Q: The target is a DUF2625 family protein from Leifsonia: MAGLQLTEWSTLGAIAVHTGGLLLDNRWLRMLGGGAHGLPALAEQNSLESSRSHLVVAFDVLGGQFAIDGGGLGIAAGEVCYWGPDTLAWSGIGVGYSAFLRWALGGGLAEFYGSLRWEGWQEENRVLRMDQGWSLYPPPFAEQGKDANAVSRASVPFGELLGFYADVARQL

The starting binder is a nanobody, numbered sequentially along its chain: QVQLQESGGGLVQAGGSLRLSCVASGRSISGDLNVWFRQAPGKERKFVAAIFRESTLYAESVKGRFTISRDNAKNTVHLQMNSLKPEDTAVYYCHSYSIPDKEGYWGKGTQVTVSS

Predicted structure:
Amino acid sequence: MAGLQLTEWSTLGAIAVHTGGLLLDNRWLRMLGGGAHGLPALAEQNSLESSRSHLVVAFDVLGGQFAIDGGGLGIAAGEVCYWGPDTLAWSGIGVGYSAFLRWALGGGLAEFYGSLRWEGWQEENRVLRMDQGWSLYPPPFAEQGKDANAVSRASVPFGELLGFYADVARQL
Amino acid sequence: QVQLQESGGGLVQAGGSLRLSCVASGRSISGDLNVWFRQAPGKERKFVAAIFRESTLYAESVKGRFTISRDNAKNTVHLQMNSLKPEDTAVYYCHSYSIPDKEGYWGKGTQVTVSS
């Protein structure tokens, strides 16, 4: 907390102080907080230095990330952006953290993730551990991976999934 | 013409080891996304492991037992399979995906059979 200069008076600060994190939409979206349930704390995931670029606030089970643009993403400082295996690039969602949280809690994830989800994903996701993610192949960034119902799926260690996609993105 | 040829499959008892090789010809695969898949009879083809540059990714079902590696000098991808179980029985396929060309290449497969 102190390292990020967050207080309980902001929405993000309230999440960080009063929750260990939130699991939304059948544990698909893992919102970071003070640290619990196998999720890193916001302060563990981010530093003051790295947060000048962007502040990671959530992960999804496919290795996607939501982050607040600190100015380093060059999209819209103060707004939430998404980086996912479908584009391997940051794009803005057009709102700040408070509106993002309301949207995620209010059912917005179903439409947002529609093309990245497959029939039966809820049941499959129930057995996924918090240190795992789903590897899709062909990957969502490939033309052949655009239909999530037509791809192979495997549970994989989450840290490996993140590192693997980061390496692929650096080659694009 | 790009070709991938797997070898090293066979019959092994549970607890044993096999080393699969996938030799590529027609192009260098050192910059590719290289993947091993397996397909059990009557089942869909399933991801096993991937390697891209220095990074590896393993299905949870094989993590700690299988190791993917690449020998760029020999243009070859390997899968070291230890502590084999009957459920590892499948045809194993290698796949190489060229990110710049947006093209993938499949091998013909090699049978691995693990008996109890």

A: Every structure and effect described here comes from computer prediction, and no binding has been measured.

Q: What does V35I+R53T do to the binder?

A: Predicted affinity decreases. In CDR1, Ile35 lies against target Tyr137 as valine does. In CDR2, Thr53 still touches target Gln171 but lacks arginine's hydrogen bond to it, and binder Tyr58 loses its backbone hydrogen bond to target Glu160. These losses may outweigh a new salt bridge from binder Lys102 to target Glu143. The starting design remains the parent.

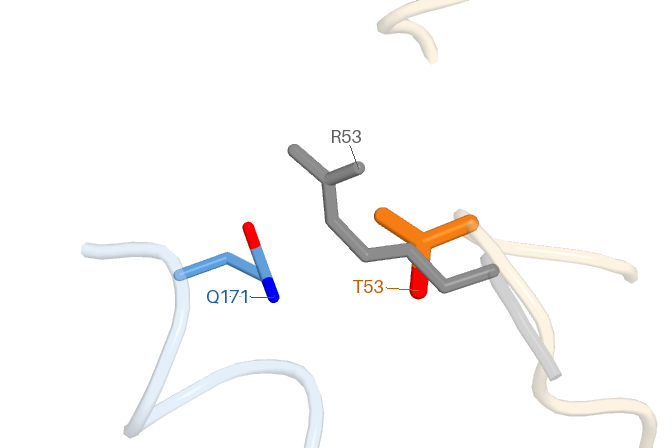
R53T beside target Gln171, with the old side chain gray, the new one orange and target residues blue. In every panel, a dashed line is a polar contact in that particular model; a bond that most other predictions lack is treated as absent in the text.

Q: How does S55K+L57I, in CDR2, fare?

A: Predicted affinity is far lower, and no reliable binding pose emerges. In the parent, Ser55 hydrogen-bonds to target Asp167, while Leu57 nestles among target Val156, Glu160, Leu161 and Phe164. A long lysine or a differently branched isoleucine could disturb that fit.

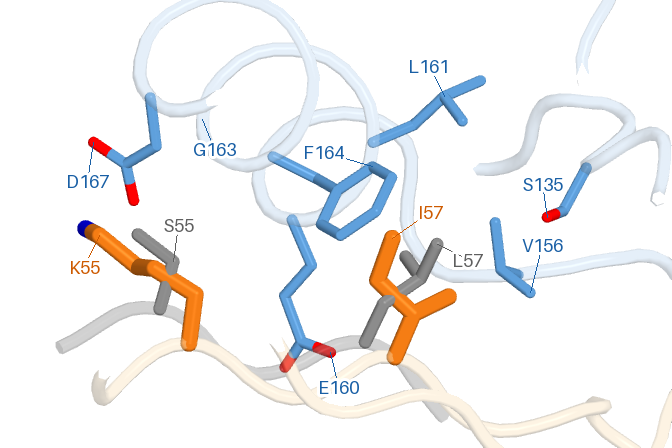
S55K and L57I near target Leu161, Phe164 and Asp167.

Q: And S55T?

A: This mutant has lower predicted affinity. Threonine keeps serine's contacts with target Phe164 and Asp167, hydrogen bond included, but binder Tyr58 again loses its backbone bond to target Glu160. The extra methyl may nudge the loop.

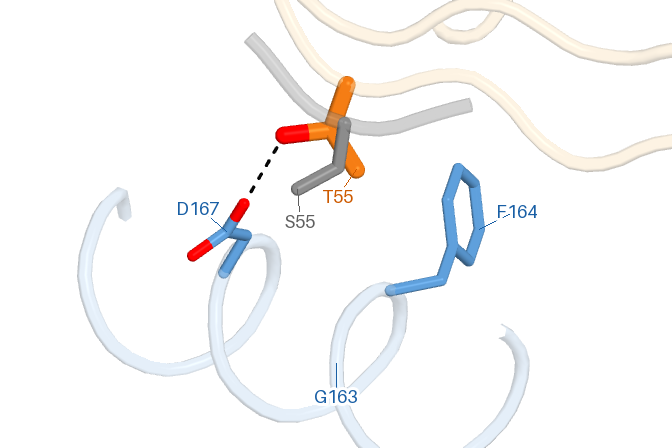
S55T with target Phe164 and Asp167.

Q: What about L57R?

A: Predicted affinity decreases sharply. The binder has no dependable placement, plausibly because a long, charged side chain suits leucine's largely hydrophobic site poorly, despite target Glu160 nearby.

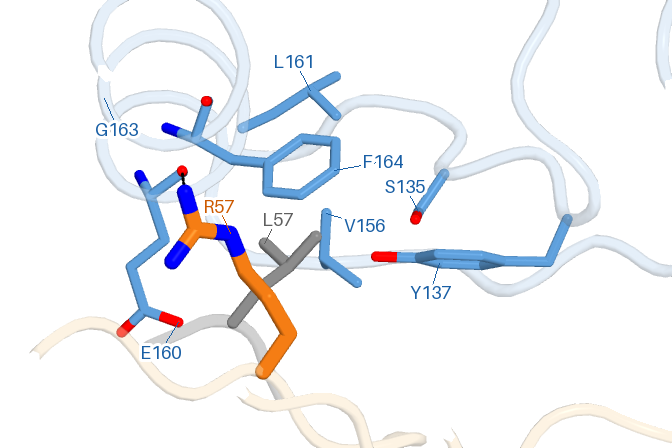
L57R among target Val156, Glu160, Leu161 and Phe164.

Q: What happens with A50G+S55V?

A: There is a large decrease in predicted affinity, with the pose left uncertain. Glycine removes the methyl that binder Ala50, in CDR2, rests on target Phe164, and valine puts a branched group in place of the hydroxyl that bonds to target Asp167. Either could be responsible.

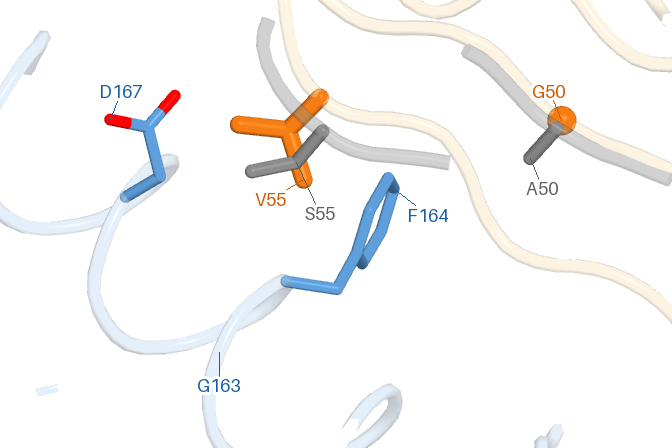
A50G and S55V near target Phe164 and Asp167.

Q: And A50I+F52V?

A: Predicted affinity is lower. Ile50 reaches target Tyr137 as well as Phe164. However, the parent's Phe52 spreads across the target helix at Phe164, Asp167, Val168 and Gln171, whereas valine meets only Phe164. The lost coverage probably costs more than isoleucine adds.

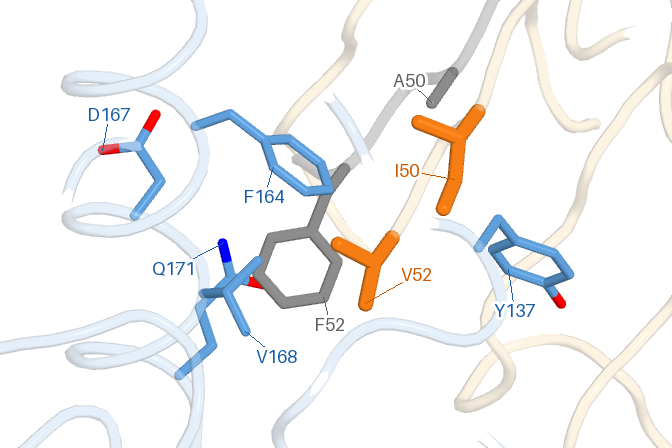
A50I and F52V with target Tyr137, Phe164, Val168 and Gln171.

Q: How does L57S compare with the parent?

A: Its predicted affinity is much lower, and the complex cannot be modelled with confidence. A small, polar serine presumably leaves the space between target Val156, Leu161 and Phe164 unfilled.

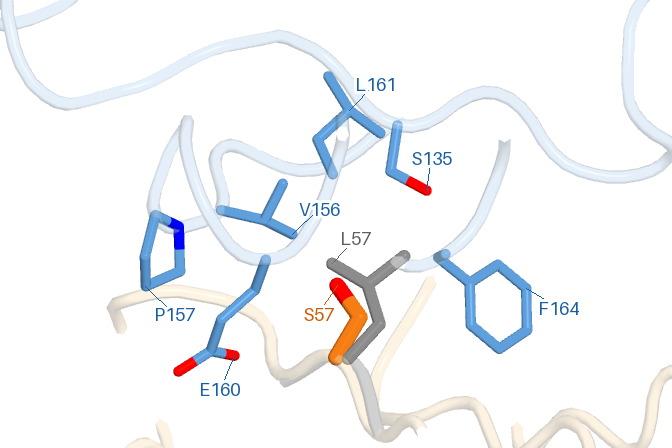
L57S facing target Val156, Leu161 and Phe164.

Q: What does R53K+Y58R do?

A: Predicted affinity increases greatly, and this mutant becomes the parent. Arg58, in CDR2, keeps the backbone hydrogen bond to target Glu160 and adds a salt bridge to that acidic side chain. Lys53 touches target Gln171 without arginine's hydrogen bond. In CDR3, Tyr97 gains a hydrogen bond to target Gln144, although framework Glu60 loses some packing. The salt bridge is a likely contributor, but neither replacement is tested alone.

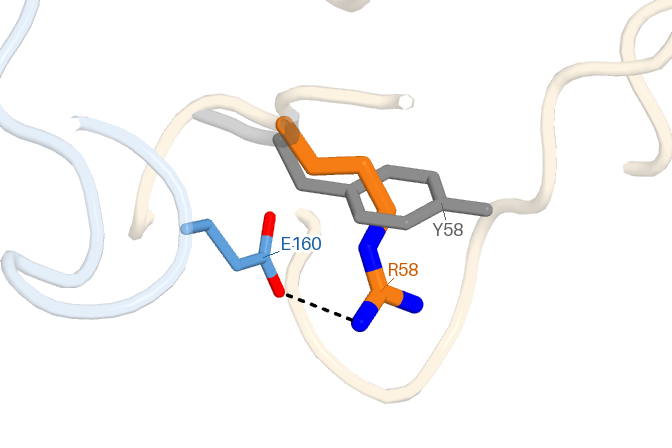
Y58R beside target Glu160.

Q: What about A59M+Y97S?

A: Predicted affinity is far lower than the new parent's. Binder residue 59, in CDR2, only grazes the target as either alanine or methionine. Tyr97 lies against target Ala142 and Gln144 and hydrogen-bonds to the latter, while serine merely brushes target Tyr137. Losing the ring's reach seems the likelier cause.

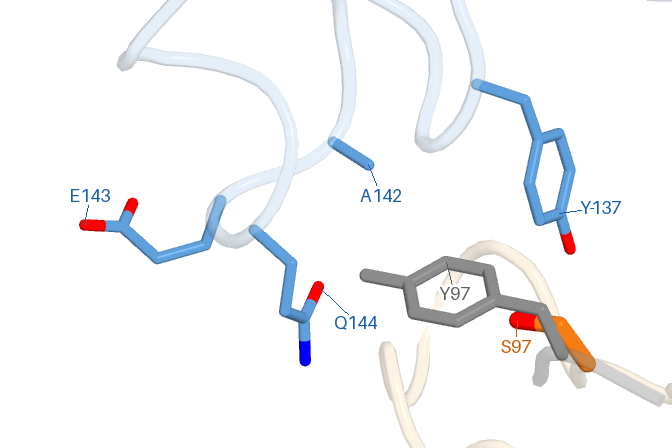
Y97S with target Tyr137, Ala142 and Gln144.

Q: And H95W+K102P, both in CDR3?

A: Predicted affinity decreases steeply. His95 packs against target Tyr137 and hydrogen-bonds to it; tryptophan instead meets target Pro138, Pro139, Ala142 and Gln144. Pro102 makes a backbone bond to target Glu143 but gives up lysine's salt bridge there. Binder Arg58 also loses both bonds to target Glu160, suggesting that the whole interface shifts.

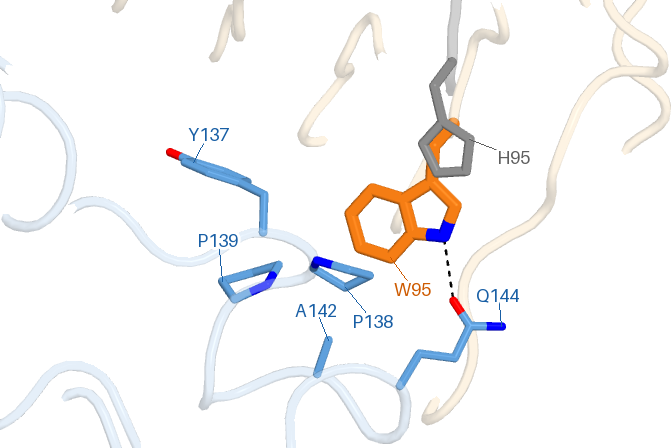
H95W among target Tyr137, Pro139, Ala142 and Gln144.

Q: What does H95M do by itself?

A: The mutant is much lower in predicted affinity. Methionine finds no stable contact with the target. Although framework Phe47 now touches target Tyr137, that apparently cannot replace histidine's combination of ring packing and hydrogen bonding.

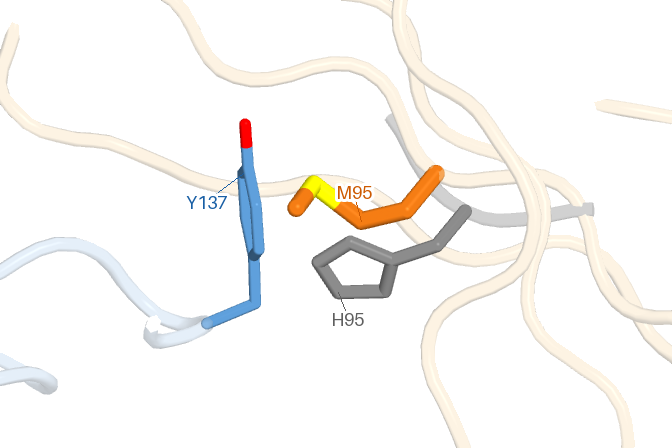
H95M near target Tyr137.

Q: How does S55A+K102D fare?

A: Predicted affinity is higher, making this the parent. Ala55 stays against target Phe164 and Asp167 without serine's hydrogen bond, so that bond looks dispensable. Asp102 gives up the salt bridge to target Glu143 but packs against target Gln144 and adds a hydrogen bond to its backbone. Binder Lys53 gains one to the backbone of target Gln171, while binder Tyr97 loses one to Gln144. With such mixed changes, neither replacement can take the credit.

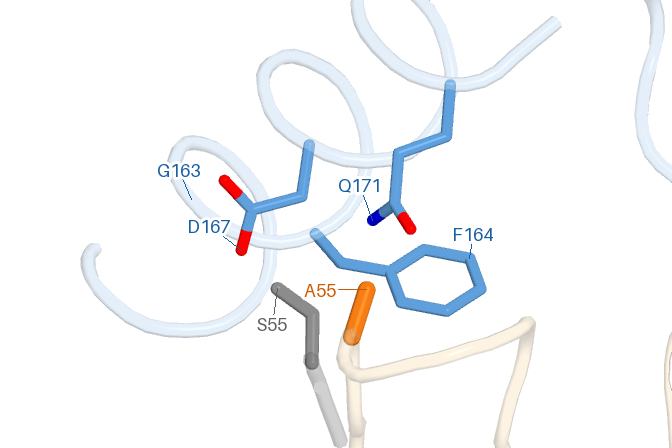
S55A with target Phe164, Asp167 and Gln171.

Q: And L33F, in CDR1?

A: Predicted affinity increases, and the replacement is carried forward. Leucine touches target Tyr137, Pro139 and Phe164. Phenylalanine keeps Tyr137 and Phe164 and trades Pro139 for target Phe141 and Val168. Its larger ring appears to fill this aromatic-rich patch better, even though binder Phe52 loses contact with Phe164.

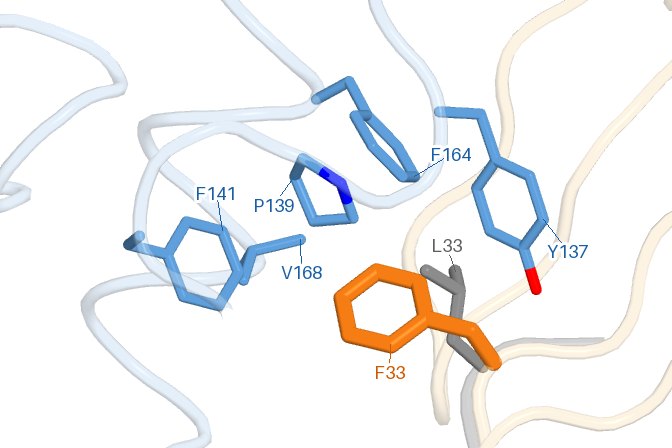
L33F among target Tyr137, Phe141, Phe164 and Val168.

Q: What happens with L57G on this parent?

A: Predicted affinity is far lower, with no trustworthy pose. Glycine removes the whole side chain that fits between target Val156, Leu161 and Phe164, and may also loosen CDR2.

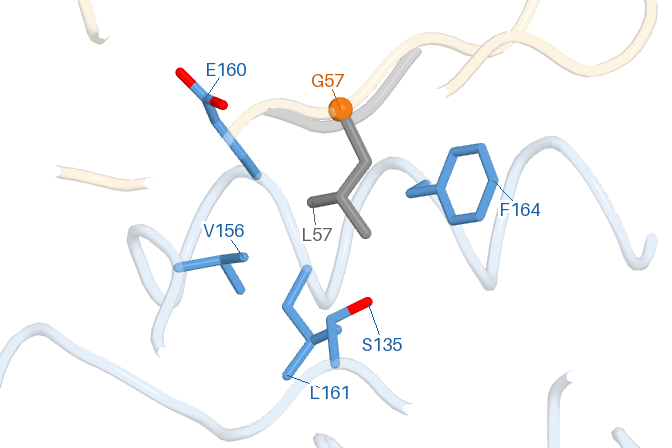
L57G facing target Val156, Leu161 and Phe164.

Q: And L57F?

A: Predicted affinity again decreases greatly, and the binder's placement is unresolved. Phenylalanine is hydrophobic too, so the site seems to require leucine's size and shape as well as its nonpolar character.

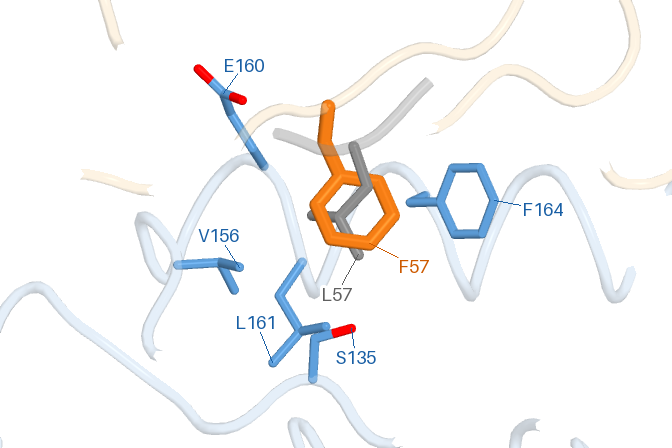
L57F near target Val156, Glu160, Leu161 and Phe164.

Q: Which design is best overall?

A: The one carrying L33F+R53K+S55A+Y58R+K102D, with a confidently modelled interface and far higher predicted affinity than the start: QVQLQESGGGLVQAGGSLRLSCVASGRSISGDFNVWFRQAPGKERKFVAAIFKEATLRAESVKGRFTISRDNAKNTVHLQMNSLKPEDTAVYYCHSYSIPDDEGYWGKGTQVTVSS

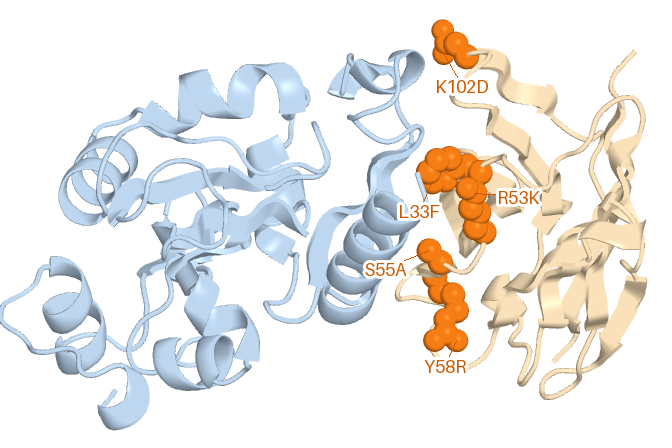
The final complex, with the target pale blue, the binder pale orange and side chains changed from the start as orange spheres.

Q: What does this target want from a binder?

A: The predictions favor closely fitted nonpolar side chains around target Tyr137 and the helix bearing Phe164: leucine at binder position 57, phenylalanine at 33 and probably phenylalanine at 52. They also favor binder His95 bonding to target Tyr137, and probably binder Tyr97 beside target Gln144 and binder Arg58 paired with target Glu160. Binder position 55 appears to suit a small, unbranched residue, while the binder's Lys53 and Asp102 are supported only in combination with other replacements.

The changes to avoid, on these predictions, are smaller, charged or aromatic residues at binder position 57, long or branched ones at 55, shrinking the rings at 52 and 97, and giving up histidine at 95.